Client: A phenylalanine on a short helix of my target is cupped by both helices of my 80-residue minibinder. The target is the head decoration protein of Desulfarculus sp., or possibly one domain of it.

Target sequence: MSFDLTETKSIFFNPDELATAVVLWPGTPQERTINAIWREAAHTASLGQAQVDAGKPAILCHPSDLEGVKAGQGSTPLTIPANPRLLVPGGNYTVARNQPDGSGFRLLYLHEARP

Starting binder: SLKKKIIKELEELQDDLAKEIFSGKKKARKVLKKYRKAFDKGEDIAILRKYVKQIEKYYDEMFALHKLSQNASEEIKALQ

This is the structural model for those sequences.
């Protein structure tokens, strides 16, 4: 039996394990928190992404968490609280690109934004 | 029927893949415990990064296993 949607979130995006909080549309009525996996810039550079997105930080996300999320024009703002116990530095970002990761999840490359 | 036998074999594969994913989670949790202790002791950043990379490697393996399970689901759907 394959995992259902709820199971895949708890298995792969567990905040007690590798996932960290990400706040979409911070400070707005649309604000919501999701659990995603932080990918530092050095990790994304090693993926062979030599184009625009090479060396950008990213978050790996469950697709069910991304309703309404836009990249590029009108891009979704987000804040990542620092999470030192996972070496997540935190920061303010906008979504630069949303691409499949090959396993059914979404890799969101991030532009750094000002606080 | 042949379709039912193939579907049963694909479902059994998915069960085995699920077991491997949970085994990977167990391994990742063990490394995470070591990481948290090292972090609390103030170990060097290079050591901490190595632990995080190990956890990420286990998760990447789990993602690959999940992909195989999704492929099996697509095959089952195509047979029905």
């Amino acid at each position: 039996m394959s995992f259902d949607l709820t199971e895949t979130k708890s298995i792969f995006f567990n905040p007690d394990e590798l996932a960290t909080a990400v706040v979409l549309w911070p400070g707005t009525p649309q604000e919501r928190t999701i659990n995603a996996i932080w990918r530092e810039a050095a990790h994304t550079a090693s993926l062979g992404q030599a184009q625009v997105d090479a060396g950008k930080p990213a978050i790996l996300c469950h697709p069910s968490d991304l309703e309404g999320v836009k990249a590029g024009q009108g891009s979704t703002p987000l804040t990542i609280p620092a999470n030192p116990r996972l070496l997540v530095p935190g920061g303010n970002y906008t979504v630069a690109r949303n691409q499949p990761d090959g396993s059914g999840f979404r890799l969101l490359y991030l532009h750094e934004a000002r606080p | 029927s042949l379709k039912k036998k193939i579907i049963k074999e694909l479902e059994e594969l998915q069960d085995d893949l699920a077991k491997e994913i949970f085994s990977g989670k167990k391994k990742a949790r063990k490394v995470l415990k070591k990481y948290r202790k090292a972090f609390d002791k103030g170990e060097d950043i290079a050591i901490l990064r190595k632990y995080v990379k190990q956890i990420e490697k286990y998760y990447d393996e789990m993602f690959a296993l999940h992909k195989l399970s999704q492929n099996a689901s697509e095959e089952i759907k195509a047979l029905q």

Consultant: That residue is the target's Phe12. Every structure and outcome we discuss is a computed prediction, untested by experiment. Each round mutates the baseline, meaning the best binder so far.

Client: Take K67G first. The binder's Lys67, on helix 2, rests against the target's Gly102 and Ser103.

Consultant: Predicted affinity rises, and K67G enters the baseline. Glycine only grazes those loop residues, which suggests that a long side chain crowds this spot.

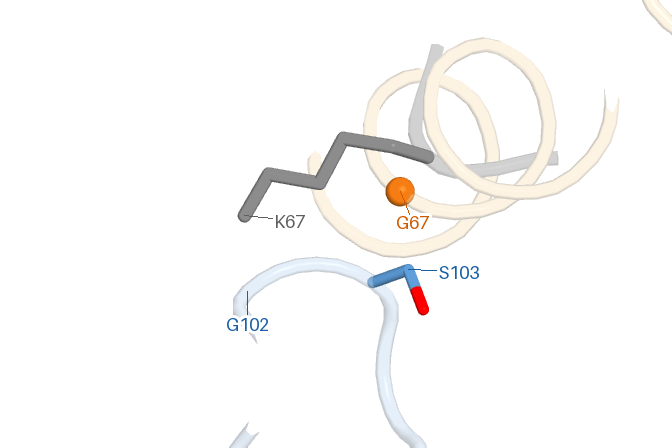
K67G beside target Gly102 and Ser103, with the old side chain gray, the new residue orange and target residues blue. Here and below, any dashes link polar atoms that lie close in one sampled model; the text goes by what most predictions agree on, which may be fewer bonds.

Client: What about D40S with E56R? Asp40, on helix 1, forms a salt bridge with target Arg85, while Glu56, on helix 2, skims target Trp38, Arg39 and His43.

Consultant: Predicted affinity holds level, so the baseline stays. Ser40 gives up the bridge and Arg56 reaches target Leu18. Gains and losses may cancel.

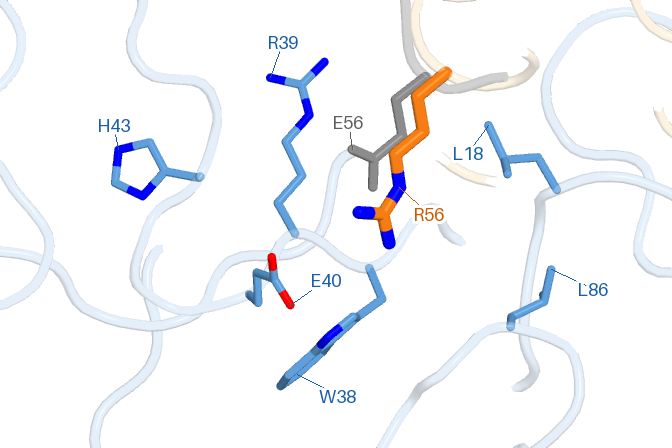
E56R with target Leu18, Trp38, Arg39 and His43.

Client: And F39D with R49N? Phe39 lies against target Pro84 and Arg85, and Arg49 pairs with target Glu40.

Consultant: There is no real change in predicted affinity, and neither is kept. Asp39 takes over the Arg85 salt bridge from the binder's Asp40, and Asn49 meets target Leu87. It looks like an even trade.

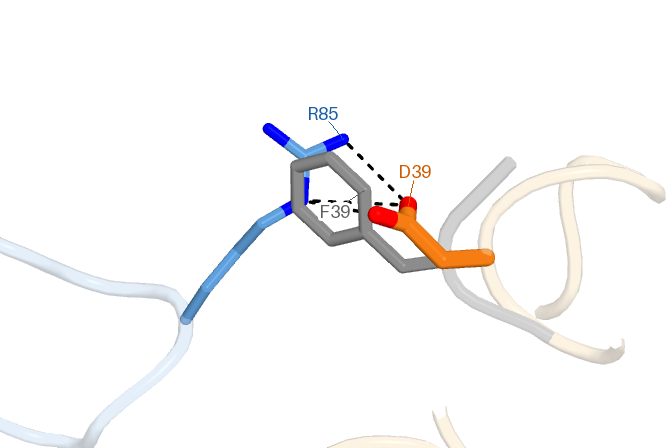
F39D near target Arg85, with the old binder laid onto the new pose.

Client: Q14I with F39Y? On helix 1, Gln14 touches target Met1, and Phe39 covers Pro84 and Arg85.

Consultant: Predicted affinity is about the same, leaving the baseline alone. Ile14 adds target Ser2, and tyrosine keeps phenylalanine's partners, so either ring seems to serve.

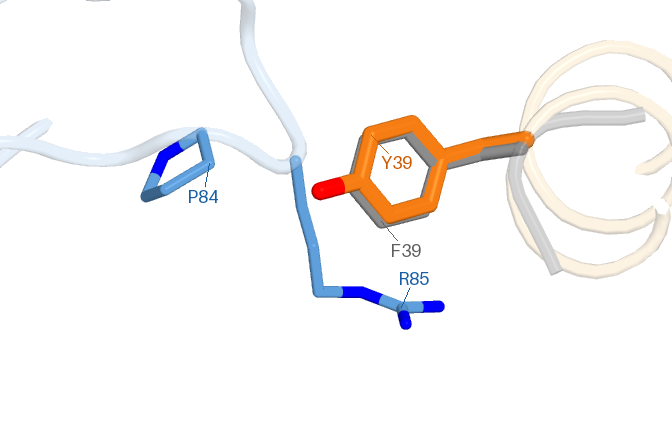
F39Y against target Pro84 and Arg85.

Client: What does Q14V do alone, replacing that glutamine next to target Met1?

Consultant: It leaves predicted affinity steady and is not adopted. Like isoleucine, valine touches Met1 and Ser2. Extra contact with a probably mobile chain end may be worth little.

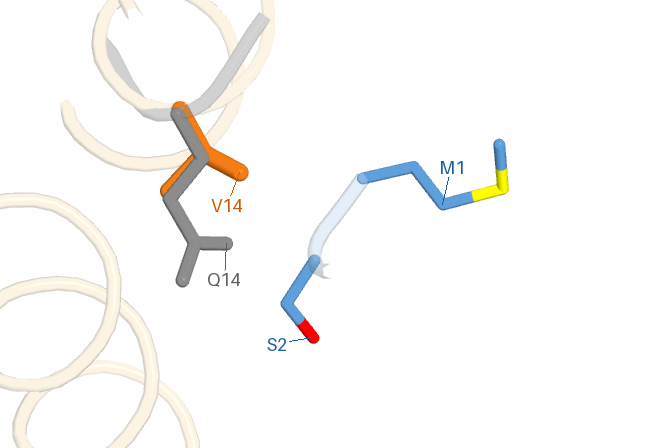
Q14V beside target Met1 and Ser2.

Client: How about V52R with Q70L, both on helix 2? Val52 contacts target Leu87, and Gln70 brushes target Ser103.

Consultant: Predicted affinity rises, and both join the baseline. Arg52 hydrogen-bonds to the backbone of target Trp38 and Leu86, while the binder's Tyr35 and Leu48 take up Leu87. Leu70 only skims Ser103 and Gly104. Arginine's long reach to backbone carbonyls is a plausible reason, but the two mutations are not separated.

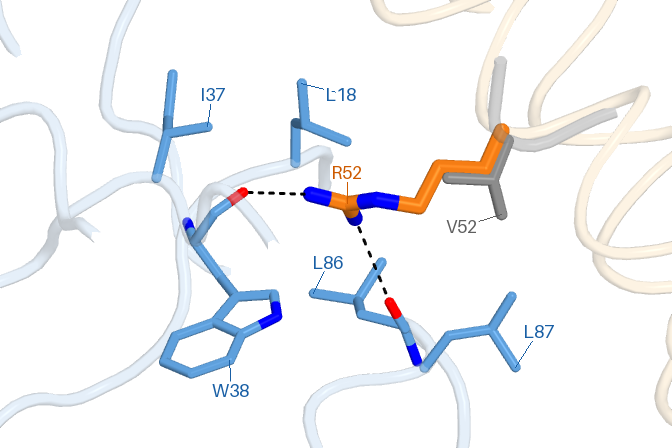
V52R among target Leu18, Trp38, Leu86 and Leu87.

Client: E56K with F63Y? Glu56 lightly touches target Leu18, Trp38, Arg39 and His43. Phe63 nestles among target Phe12, Ile37, Leu60 and Phe105, its backbone hydrogen-bonded to Ser103.

Consultant: The pair hardly moves predicted affinity and is dropped. Lys56 hydrogen-bonds to His43 but sits near the positive Arg39, and Tyr63 loses Ile37 and the Ser103 bond. The new interactions may just offset those costs.

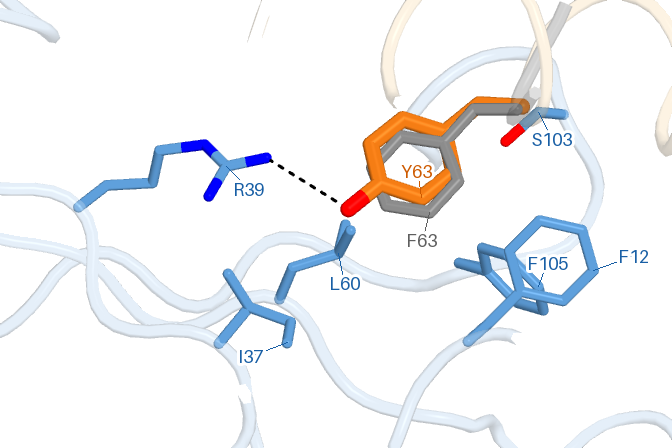
F63Y among target Phe12, Ile37, Leu60 and Phe105.

Client: G67N with L70T? Gly67 grazes target Ser103, and Leu70 grazes Ser103 and Gly104.

Consultant: Predicted affinity falls, so both are discarded. Asn67 touches Ser103 and bonds to the Gly102 backbone, but Thr70 has no lasting contact and the binder's Phe63 loses its Ser103 bond. This fits crowding at position 67, though losing leucine could also matter.

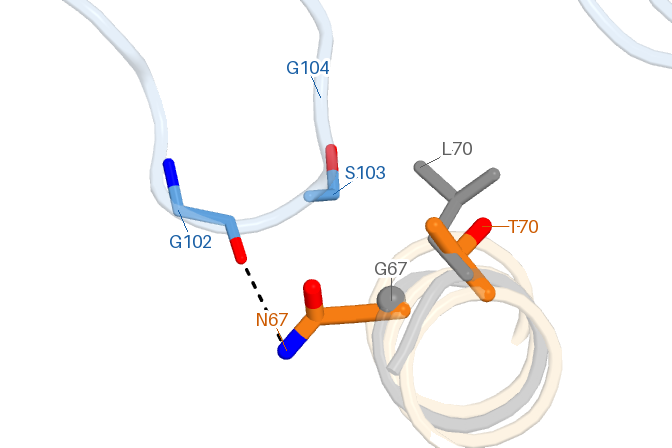
G67N and L70T by target Gly102, Ser103 and Gly104.

Client: What of F63L alone, replacing the ring that meets target Phe12, Ile37, Leu60 and Phe105?

Consultant: Predicted affinity is essentially unchanged, and Phe63 stays. Leucine keeps those partners except Ile37, so this hydrophobic patch apparently does not require an aromatic side chain here.

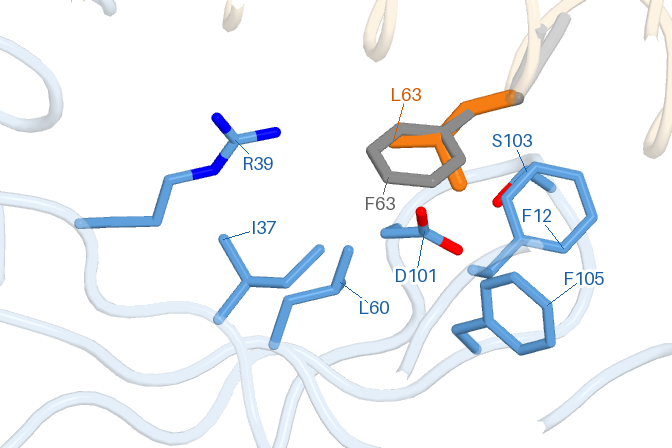
F63L with target Phe12, Ile37, Leu60 and Phe105.

Client: And I55K? Ile55, on helix 2, sits against target Leu18.

Consultant: Here predicted affinity falls, and isoleucine remains. Lysine still reaches Leu18, but the binder's Arg52 swaps its backbone bonds for a salt bridge with target Glu40, and its Tyr59 leaves Phe12. A charge against hydrophobic Leu18 probably unsettles the neighbors.

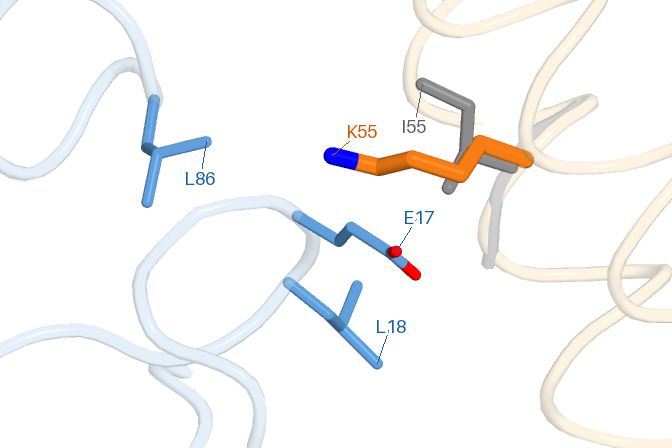
I55K near target Glu17, Leu18 and Leu86.

Client: Y59F with F63Q? Tyr59 contacts target Phe12, Leu18 and Ile37 and hydrogen-bonds to Glu17, while Phe63 occupies its hydrophobic patch.

Consultant: Predicted affinity stays about level, and the baseline stands. Phe59 loses Glu17 and Ile37. Gln63 retains Phe12 and Phe105 and hydrogen-bonds to target Arg39, which may compensate.

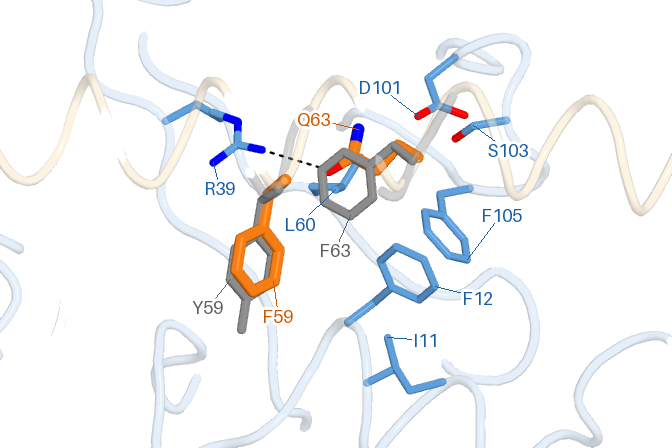
Y59F and F63Q with target Phe12, Arg39, Leu60 and Phe105.

Client: I45L with E56M? Ile45 now has no consistent partner, and Glu56 only skims the target around Leu18 and Arg39.

Consultant: Little happens to predicted affinity, so neither carries forward. Leu45 reaches target Leu87, and Met56 lies along Leu18, Ile37 and Arg39. The contacts don't explain why this added packing brings no gain.

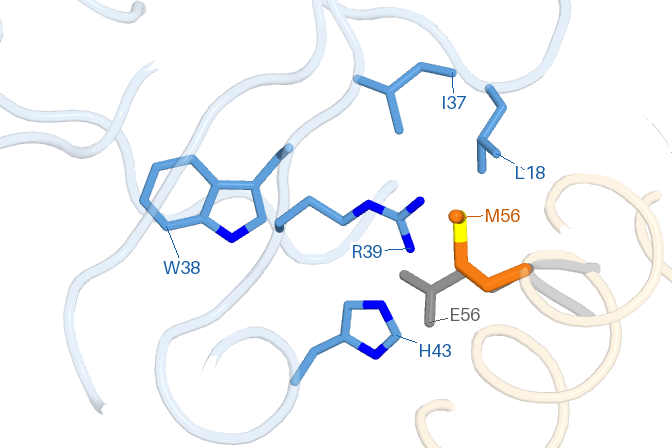
E56M beside target Leu18, Ile37 and Arg39.

Client: E56W with H66M? Glu56 has those same light contacts, and His66 leans on target Phe12 and Phe105.

Consultant: Predicted affinity falls sharply, and the pair is rejected. Trp56 meets Ile37 and Arg39, while Met66 keeps histidine's partners and adds target Thr8 and Ser103. However, the binder's Ile21 loses Phe12, and Arg52 loses its Trp38 bond. Tryptophan's bulk may shift the binder, or histidine may be hard to replace.

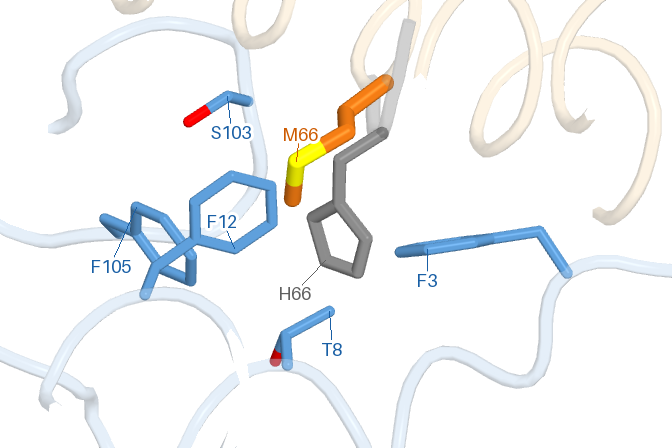
H66M among target Thr8, Phe12, Ser103 and Phe105.

Client: What about L48Q? Leu48, on helix 2, rests on target Leu87.

Consultant: Predicted affinity holds steady, and leucine stays. Glutamine makes only faint contact with Leu87, while the binder's Tyr35 engages target Leu86, perhaps making up the difference.

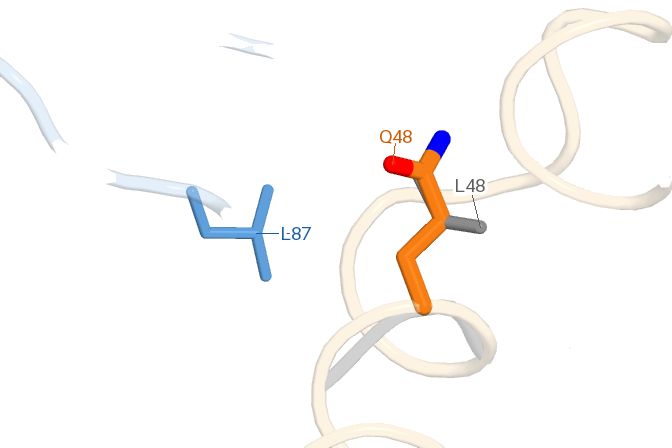
L48Q next to target Leu87.

Client: D15E with R52V? Asp15 hydrogen-bonds to the target backbone at Met1, and Arg52 does so at Trp38 and Leu86.

Consultant: This round brings a fall in predicted affinity and is set aside. Glu15 has no stable partner, and Val52 returns to Leu87, which the binder's Tyr35 and Leu48 release. That supports a role for Arg52, although D15E may share the blame.

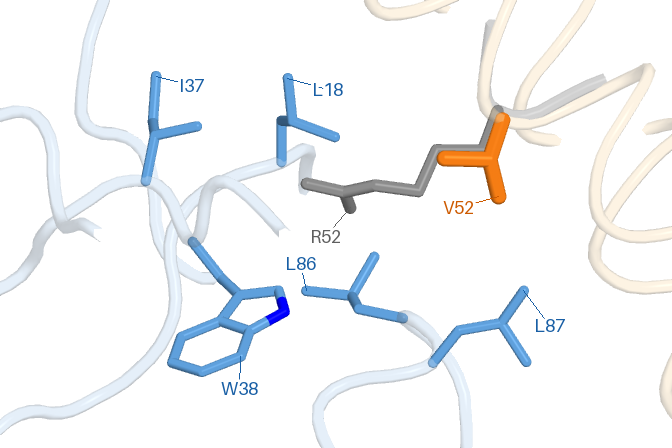
R52V with target Trp38, Leu86 and Leu87.

Client: L70A with S73N? Leu70 brushes target Ser103 and Gly104, and Ser73 hydrogen-bonds to target Ser2.

Consultant: Predicted affinity falls, so the baseline is retained. Neither new residue holds a contact, and the binder's Gln14 and Phe22 lose target Met1 and Ile11, respectively. This end of helix 2 may help seat the target's N-terminal stretch.

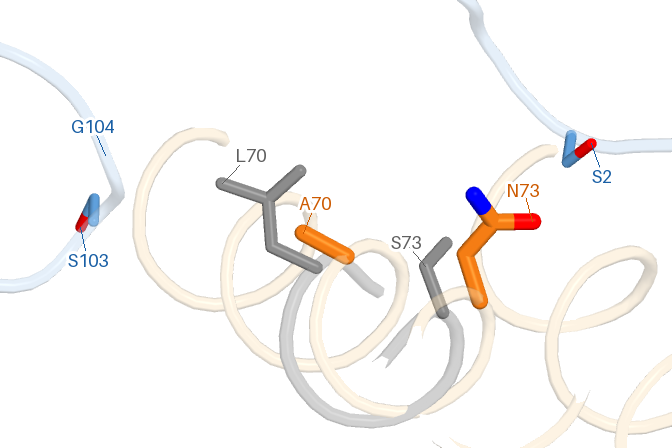
L70A and S73N near target Ser2, Ser103 and Gly104.

Client: Y35L with S69D? Tyr35, on helix 1, touches target Arg85 and Leu87 and bonds to the Arg85 backbone. Ser69, on helix 2, grazes target Ser2.

Consultant: Predicted affinity rises, and both enter the baseline. Leu35 only skims Arg85, as Asp69 does target Met1, Ser2 and Phe3, so their own contacts don't explain it. The benefit may be indirect: the binder's Arg36 settles against Arg85, Arg52 reaches Leu18, and His66 bonds to the Ser103 backbone, though that bond also appears in rounds with no gain.

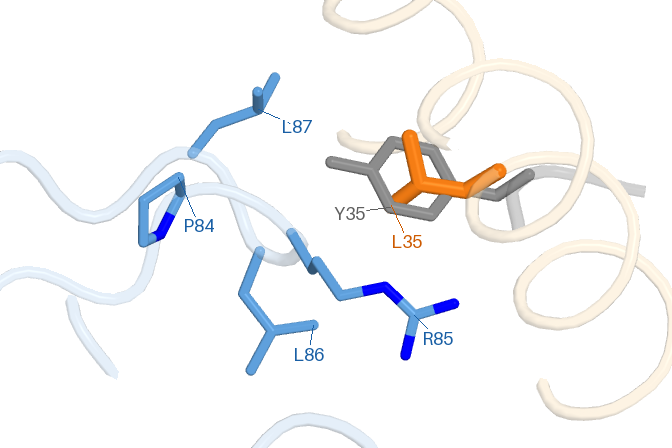
Y35L beside target Pro84, Arg85, Leu86 and Leu87.

Client: R29K with R49N? Arg29 forms a salt bridge with target Glu17, and Arg49 forms one with Glu40 while touching Leu87.

Consultant: Predicted affinity is much the same, and both arginines stay. Lys29 still touches Glu17, and Asn49 just reaches Leu87. The lost bridges seem to contribute little, perhaps because water competes for those charges.

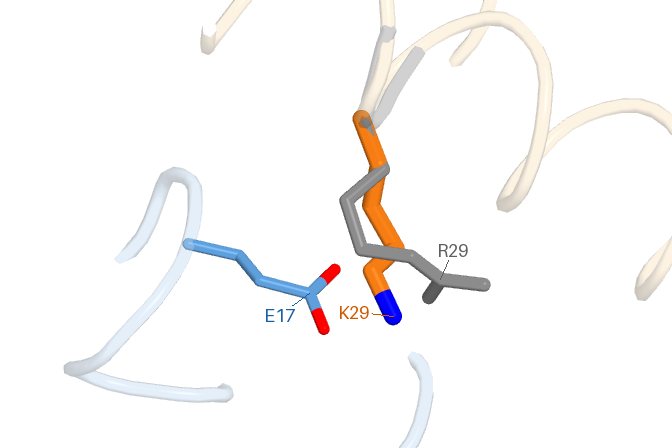
R29K next to target Glu17.

Client: Q14W with F39W? Gln14 contacts target Met1, and Phe39 lies on Pro84 and Arg85.

Consultant: With these, predicted affinity falls, and neither is kept. The tryptophans have the same partners as before, so the contacts offer no explanation. Since smaller replacements are tolerated at both positions, bulk at one or both is a possible cause.

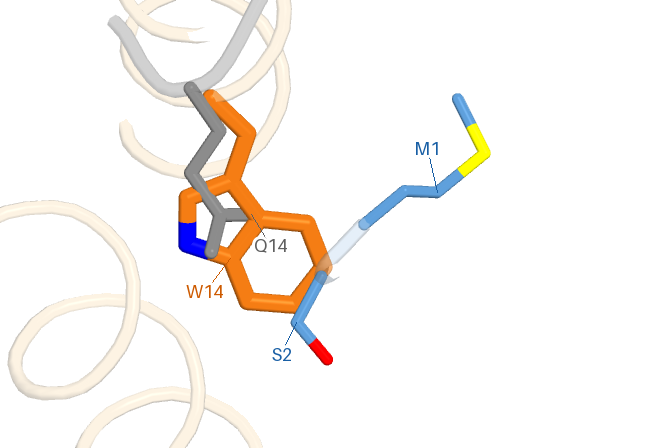
Q14W by target Met1 and Ser2.

Client: Where does that leave the design?

Consultant: The best overall carries Y35L, V52R, K67G, S69D and Q70L. Its predicted affinity is far above that of the starting binder, and its interface is modelled with confidence.

Final binder: SLKKKIIKELEELQDDLAKEIFSGKKKARKVLKKLRKAFDKGEDIAILRKYRKQIEKYYDEMFALHGLDLNASEEIKALQ

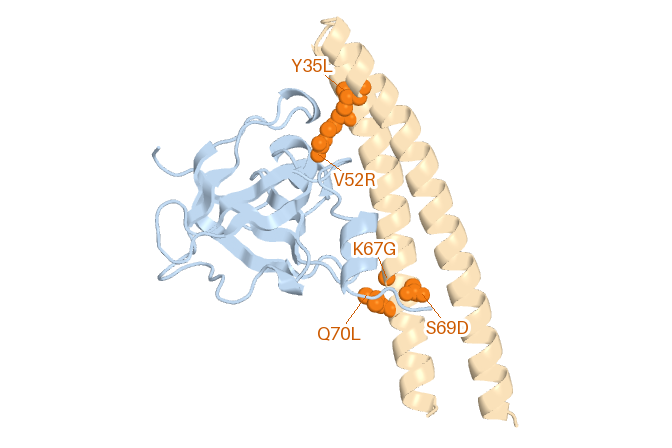
The whole final complex, with the target pale blue, the binder pale orange and the side chains that differ from the start as orange spheres.

Client: So what does this target want from a binder?

Consultant: The predictions favor a largely hydrophobic core. The binder's Ile21, Tyr59, Met62, Phe63 and His66 surround target Phe12, while Ala18, Ile21 and Phe22 cover target Phe3, although several of these positions are never varied. Position 55 should stay nonpolar against target Leu18, whereas position 63 accepts leucine and, in combinations, tyrosine or glutamine.

Around that core, they favor glycine at 67 beside the target's Gly102 and Ser103, the only gain traced to a single mutation. Arginine at 52 reaching the target backbone, leucine at 70, serine at 73, and Leu35 with Asp69 are also favored, on the evidence of paired changes. The salt bridges from binder positions 29, 40 and 49 appear negotiable.

They argue against lysine at 55, a long side chain at 67, stripping the contacts at 70 and 73, tryptophans at both 14 and 39, and above all tryptophan at 56 combined with methionine at 66.